Substitutions in a minibinder against a DM2 domain-containing protein

Target, a DM2 domain-containing protein from Petrosaviidae (possibly one domain of it): MAECPKKVASLIDLANLPTTLREFVGQSQISRLGCFIRVWSYIKDHNLQDQNNKNLVNCDDKLKSILLGKPQVDLAELPMLIKLHFPTEPKR

Starting binder, 63 residues: SLEEEVDEWELLQPIADAILRWLRRRGLSARDFERLARGPDGREVRRVMEAAAEEYARRKRAQ

Predicted structure:
């Protein structure tokens, strides 16, 4: 396992985006961290966290478009749902 | 499979929180992050990320 600081550097590597995520962020490329920051900032700016459970996000139509159409997601699943948009490396 | 418990994704939230606070103090938004990370401020951006990761690791060790 690599050191945390070195793993942190890989979080800012740019990746090409599929159409839906590109429309959400307004860019053709974004990093994993950059994408998470944009989604997280969007959630906070639009007050999408559930009033009774801050671990839940009540998705509006725009956010659903990038989170598999889910009307509600847990903050713990958010990184995985975002990860699905980034290229997975097939075994090599 | 999630057999490898790589903390990269676990680090996203504490790092993102630190970066958003840093951006707000500068009057900037989440949209500015990629530009700043690749421009003259890139070293400072990485420093903020590393500090947040170290803070997270320190708290996790204290559990």
């Amino acid at each position: 396992m690599a050191e945390c600081p070195k793993k942190v550097a890989s979080l800012i590597d740019l990746a090409n985006l599929p159409t839906t995520l590109r429309e959400f962020v307004g860019q053709s490329q974004i990093s994993r961290l950059g994408c998470f920051i944009r989604v997280w900032s969007y959630i906070k700016d639009h007050n999408l966290q559930d009033q009774n459970n801050k671990n839940l996000v009540n998705c509006d139509d725009k956010l659903k478009s990038i989170l598999l159409g889910k009307p509600q997601v847990d903050l713990a699943e958010l990184p995985m749902l975002i990860k699905l948009h980034f290229p997975t490396e097939p075994k090599r | 499979s999630l057999e490898e418990e790589v903390d990269e994704w676990e680090l996203l939230q504490p790092i993102a929180d630190a970066i958003l606070r840093w951006l707000r103090r500068r009057g900037l938004s989440a949209r500015d992050f990629e530009r700043l990370a690749r421009g003259p401020d890139g070293r400072e951006v990485r420093r903020v990320m590393e500090a947040a990761a170290e803070e997270y690791a320190r708290r996790k060790r204290a559990q």

The site was largely helical, with target hydrophobic residues V8, L11, I12, L33, F36, I37, W40 and P79 alongside basic K7, R32 and K83. All three binder helices touched it. Structures and outcomes were computed, not measured, so every statement about binding is a prediction from a modeled interface. Each trial altered the incumbent, the best design up to that point, which was replaced only by a variant that ranked higher.

Trial 1. A16V+E34G, when placed in the starting design, left predicted binding about where it was. In helix 1, V16 met target I37 and W40 instead of F36, while G34 in helix 2 gave up hydrogen bonds to target S31. The binder shifted, and its D17 paired with target K44, so gains may have offset losses.

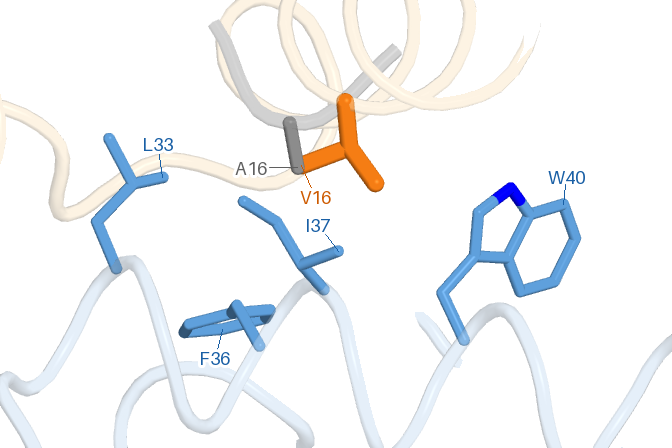
A16V beside target F36, I37 and W40, with the old side chain gray, the new one orange and target residues blue. Each close-up shows one of several predicted models, with close polar atoms joined by dashes; the text goes by what most predictions agree on, which may be fewer bonds.

Trial 2. Against the target, the E8P+A16F variant was predicted to outperform the incumbent. P8 lost the salt bridge to target R32 but lay against K7 and L11. Where alanine had reached only target F36, F16 spanned F36, I37 and W40, suggesting that a large ring covered this hydrophobic patch better. Both substitutions were carried forward.

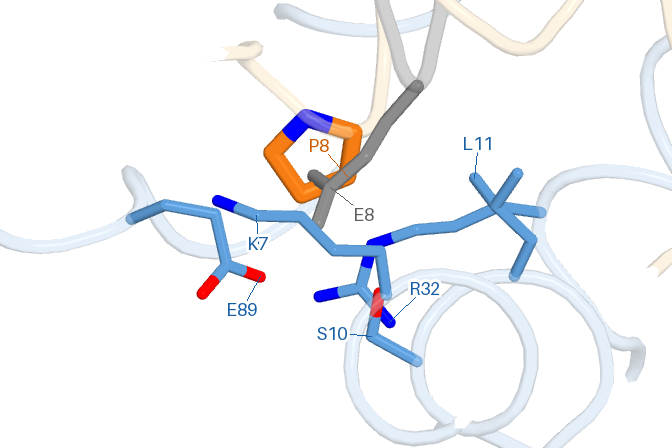
E8P with target K7, L11 and R32.

Trial 3. With I15Q+E50V, the predicted affinity for the target fell sharply. I15 in helix 1 had rested on target L33, whereas glutamine found no lasting partner. V50 in helix 3 kept target V8 and added P5. Placing a polar amide beside the target's leucine was the likelier cost, although it was not tested alone.

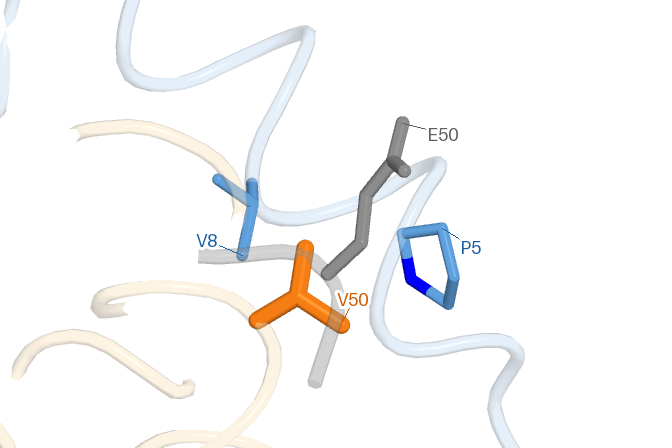
E50V with target P5 and V8.

Trial 4. In binder helices 1 and 2, L12F+E34N greatly weakened predicted binding. L12 had sat among target L33, F36 and P79, and E34 had hydrogen-bonded to target S31. The variant could not be placed reliably, so its contacts offered no explanation; crowding by the larger ring was one possibility.

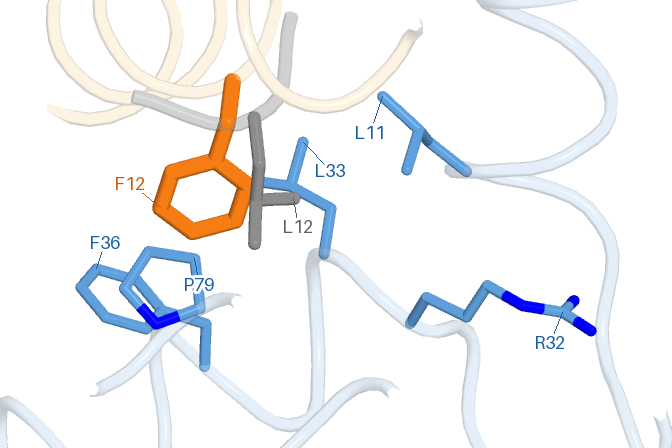
L12F with target L33, F36 and P79.

Trial 5. L2V+E50W, introduced into the incumbent, left modeled binding essentially unchanged. L2, in the N-terminal loop, had only grazed target R92, and valine made no persistent contact. W50 lay on target C4 and P5 instead of V8, while binder A53 and E54 lost C4, apparently an even exchange.

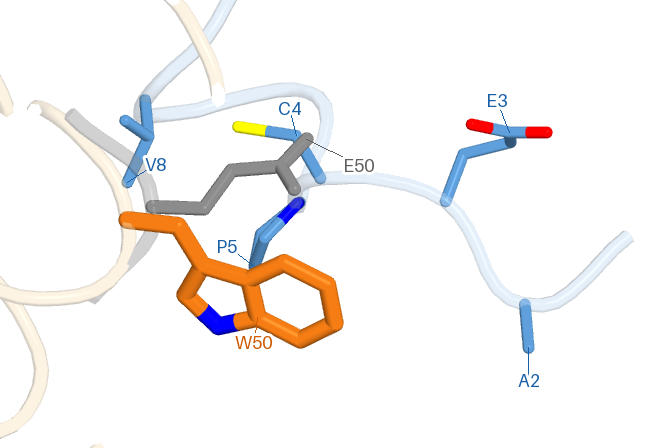
E50W with target C4, P5 and V8.

Trial 6. The E3I+W9Y variant performed better than the incumbent in predicted binding. Unlike the glutamate, I3 engaged target P5 and V8, and the backbones of binder residues 3 and 4 hydrogen-bonded to target K7. Y9 kept target R32 and K83, exchanged I82 and F86 for P79, and gained a hydrogen bond to R32. Either the anchored loop or the new polar contact could have helped, and both substitutions were kept.

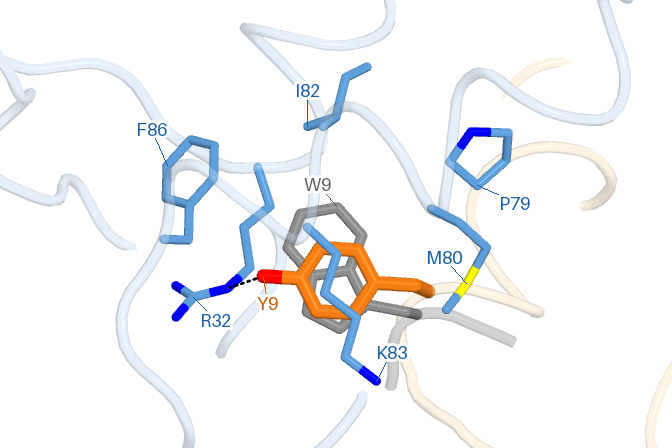
W9Y with target R32, P79, I82, K83 and F86.

Trial 7. With F16M+R46W, computed affinity dropped steeply. M16 still reached target F36, I37 and W40, though without an aromatic face. In helix 3, W46 left target I12 for E3, C4 and P5. The binder moved and its Y9 lost target R32, so the damage may have spread beyond either substituted position.

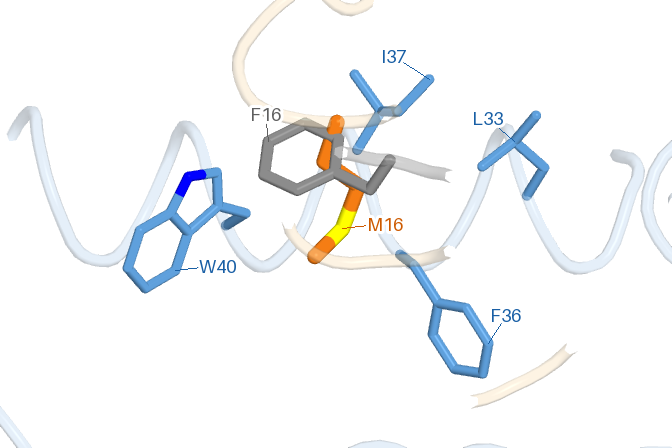
F16M with target F36, I37 and W40.

Trial 8. Within binder helix 1, P8E+I19V left predicted binding much as it was. E8 regained the salt bridge to target R32 and stayed against K7, while neither residue at position 19 held a stable contact. This tolerance suggested that A16F, more than E8P, had driven the gain in trial 2. The incumbent retained P8 and I19.

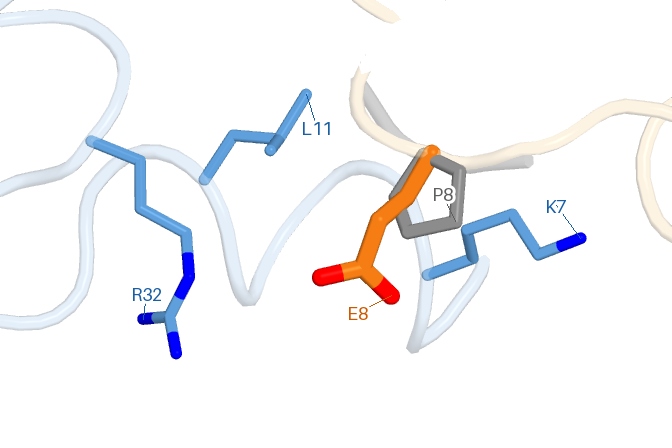
P8E with target K7, L11 and R32.

Trial 9. Y9W+F16A, when placed in the incumbent, shifted predicted binding unfavorably. Both substitutions restored starting residues. W9 recovered target I82 and F86 but lost the hydrogen bond to R32, and A16 retained only target F36. Binder I19, L20 and A30 picked up target I37, apparently without making up the loss.

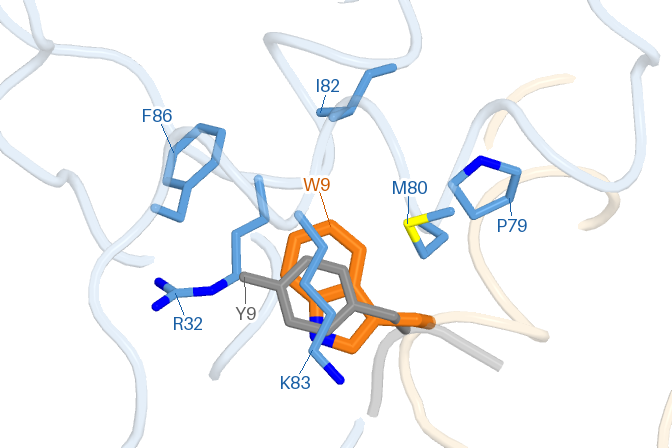
Y9W with target R32, P79, I82, K83 and F86.

Trial 10. Against the target, the I15W+E50M variant was predicted to perform far worse than the incumbent. W15 extended beyond target L33 to V8 and L11, while binder I3 and M49 lost V8. M50 only brushed target C4 and P5, where glutamate had packed. The bulky indole may have displaced useful neighbors, though its effect was not isolated.

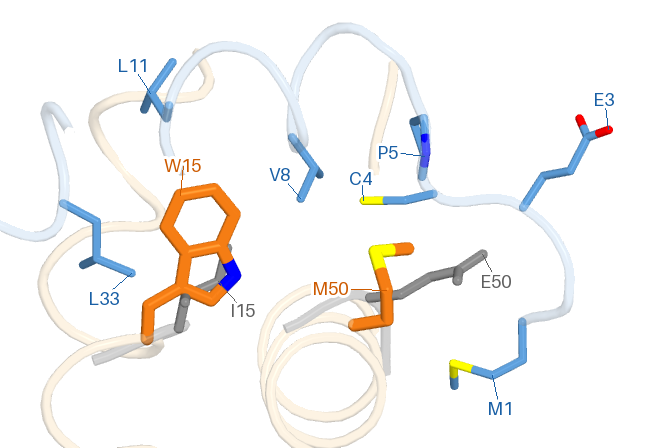
I15W+E50M with target C4, P5, V8, L11 and L33.

Trial 11. With F33S+E34G, expected affinity fell by a wide margin. F33 in helix 2 had covered target I12, L33 and I37, whereas E34 had only skimmed S31 and G34 of the target. No dependable bound arrangement emerged. Because E34G had been tolerated alongside A16V, losing the hydrophobic ring was the more probable cause.

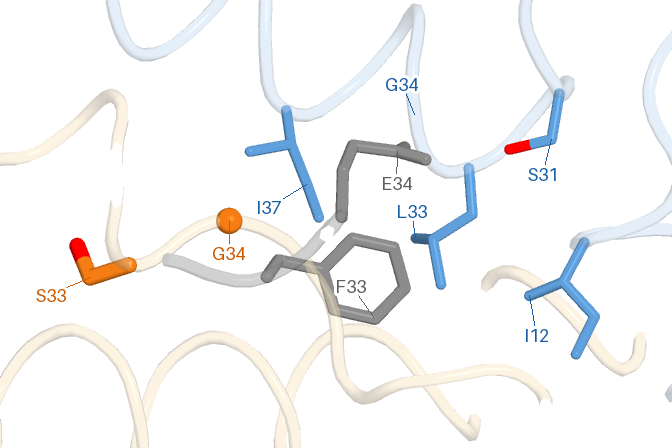
F33S+E34G, laid onto the earlier design's pose, with target I12, S31, L33 and I37.

Trial 12. At two hydrophobic binder positions, L12F+F33I severely weakened modeled binding. F12 kept target L11, F36 and P79 but traded L33 for R32. The smaller I33 held target I37 and lost I12 and L33. Both positions thus let go of target L33, which suggested that shape mattered here as well as hydrophobicity.

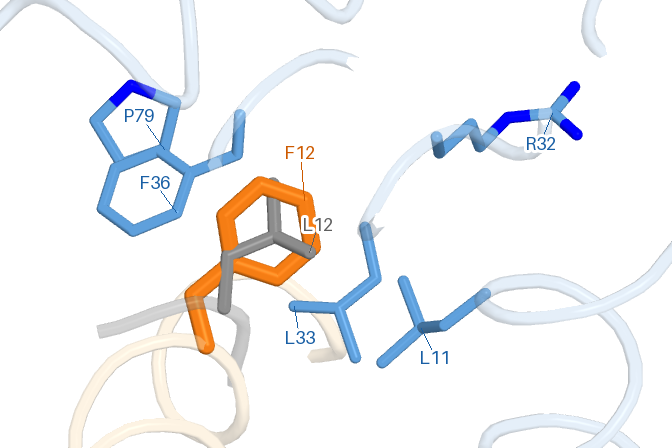
L12F with target L11, R32, F36 and P79.

Trial 13. D7N+M49L, introduced into the incumbent, moved predicted binding far in the unfavorable direction. Loop residue D7 had formed a salt bridge with target K83, and M49 in helix 3 had touched target V8, I12 and L33. The variant's placement was too uncertain to assign contacts. Loss of the charge, a poorer fit of branched leucine, or both could have been responsible.

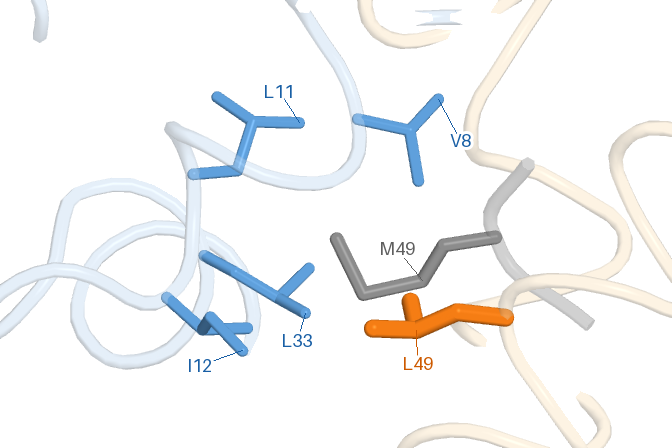
M49L with target V8, I12 and L33.

Trial 14. Against the target, the A37V+E50V variant was predicted to perform better than the incumbent. V37 in helix 2 reached target I12, which alanine had not, and V50 added target V8 to C4 and P5. Both compact side chains plausibly extended the hydrophobic interface, and both were carried forward. The result also pointed to I15Q as the liability in trial 3.

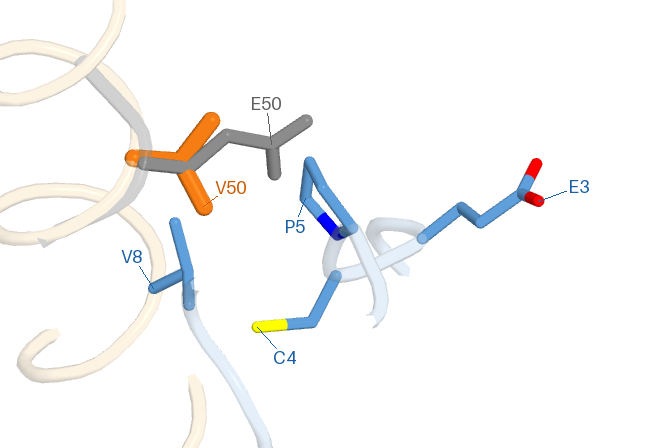
E50V with target C4, P5 and V8.

Trial 15. With E5L+R46M, predicted affinity stayed about level. Loop position 5 made only glancing contact with target K7 either way. M46 touched target C4 and I12 as arginine had, implying that the aliphatic chain mattered more there than the charge. Neither substitution was kept.

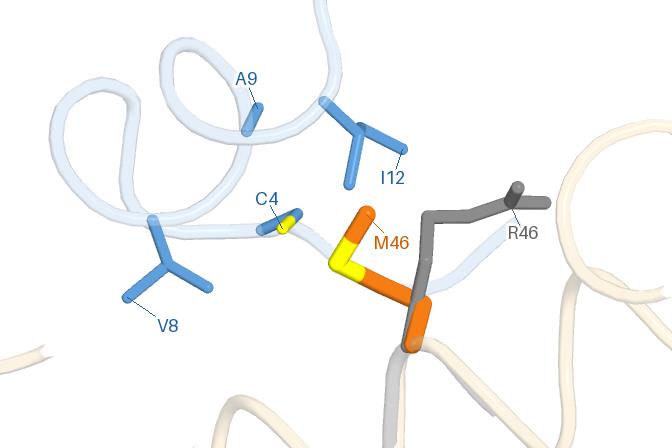
R46M with target C4 and I12.

Trial 16. In the binder's N-terminal loop and helix 1, D7E+F16Y greatly weakened computed binding. The longer E7 kept the salt bridge to target K83, added one to R32 and touched L11. Y16 preserved the ring's packing partners and hydrogen-bonded to target S41. However, the binder shifted, and its E4 and V6 lost their backbone hydrogen bonds to target K7. The new polar contacts may have come at the expense of loop anchoring.

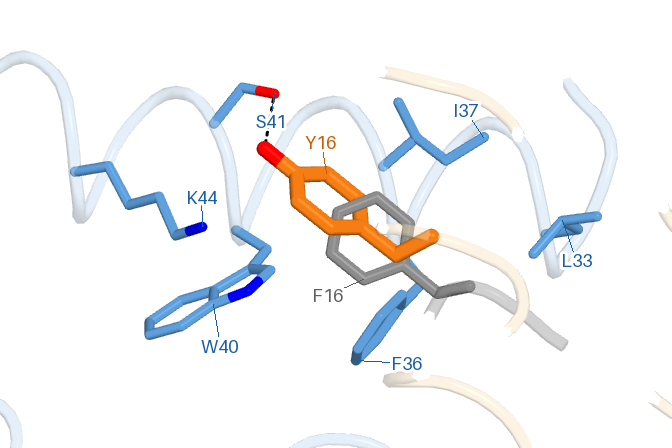
F16Y with target F36, I37, W40 and S41.

Trial 17. L12G+A53S, when placed in the incumbent, produced a large unfavorable shift in predicted binding. G12 lost the leucine's hold on target L11, L33, F36 and P79, whereas S53 in helix 3 lost only a faint contact with target V8. The binder repositioned, separating its D7 from target K83. Glycine, which removes the side chain and tends to destabilize helices, was the likelier cause.

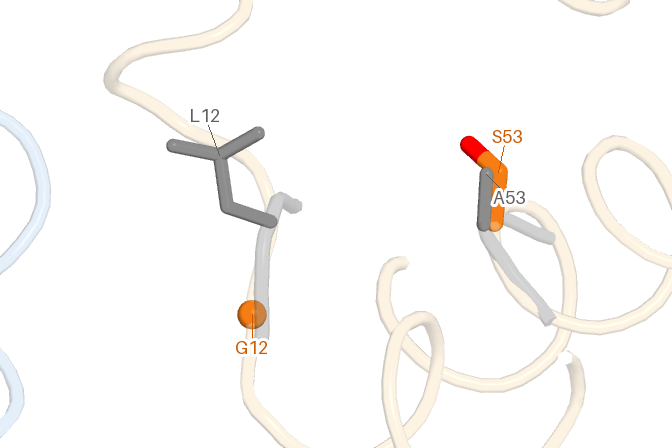
L12G+A53S, with the old binder laid onto the new pose.

Trial 18. The Y9E+V37W variant performed far worse than the incumbent in predicted binding. E9 formed a salt bridge with target R32 but lost P79 and M80, and binder D7 no longer paired with target K83. W37 still touched target I12, but binder F33 and R38 lost their contacts with it. Removal of the ring at position 9 and crowding at 37 were both plausible causes.

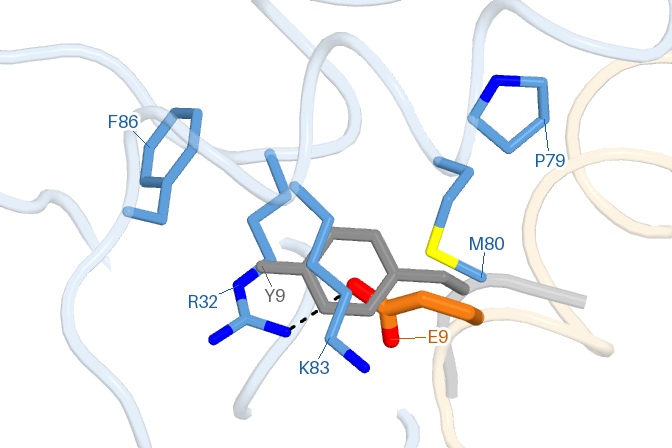
Y9E with target R32, P79, M80 and K83.

The best design in the series was that of trial 14. It carried E3I+E8P+W9Y+A16F+A37V+E50V and was predicted to bind far better than the start, with a confidently modeled interface.

Final binder: SLIEEVDPYELLQPIFDAILRWLRRRGLSARDFERLVRGPDGREVRRVMVAAAEEYARRKRAQ

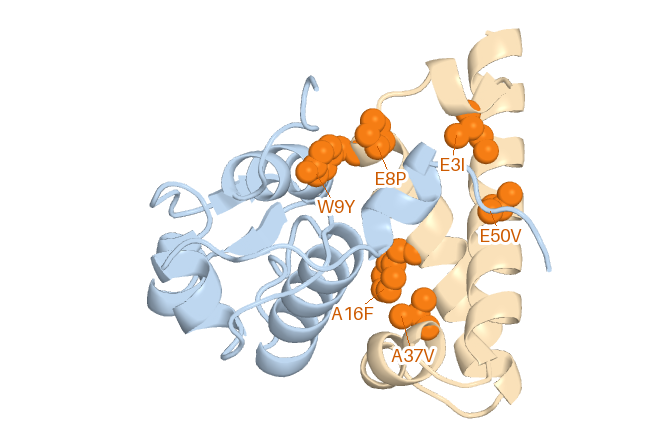
The final complex, with the target pale blue, the binder pale orange and side chains that differ from the start as orange spheres.

The predictions favored closely fitted hydrophobic side chains at the center of the site, although paired substitutions made each positional preference an inference. In binder helix 1, these were leucine at 12 against target L11, L33, F36 and P79, isoleucine at 15 against target L33, and phenylalanine at 16 across target F36, I37 and W40. From the other helices, phenylalanine at 33 and methionine at 49 converged on target I12 and L33. Valines at 37 and 50 extended the cover over target I12 and over C4, P5 and V8, respectively.

Around that center, the models favored tyrosine at 9, which both packed and hydrogen-bonded at target R32, and aspartate at 7 opposite target K83. They also favored a loop held by isoleucine at 3 against target V8 and by backbone hydrogen bonds to target K7. Binder positions 2, 5, 8 and 19 tolerated the alternatives tried.

The predictions argued against small or polar replacements at binder positions 12, 15 and 33, and against larger rings at 12, 15, 37 and 46. Even conservative pairs such as D7N+M49L and D7E+F16Y fared poorly, and added salt bridges or hydrogen bonds did not rescue variants that disturbed the surrounding fit.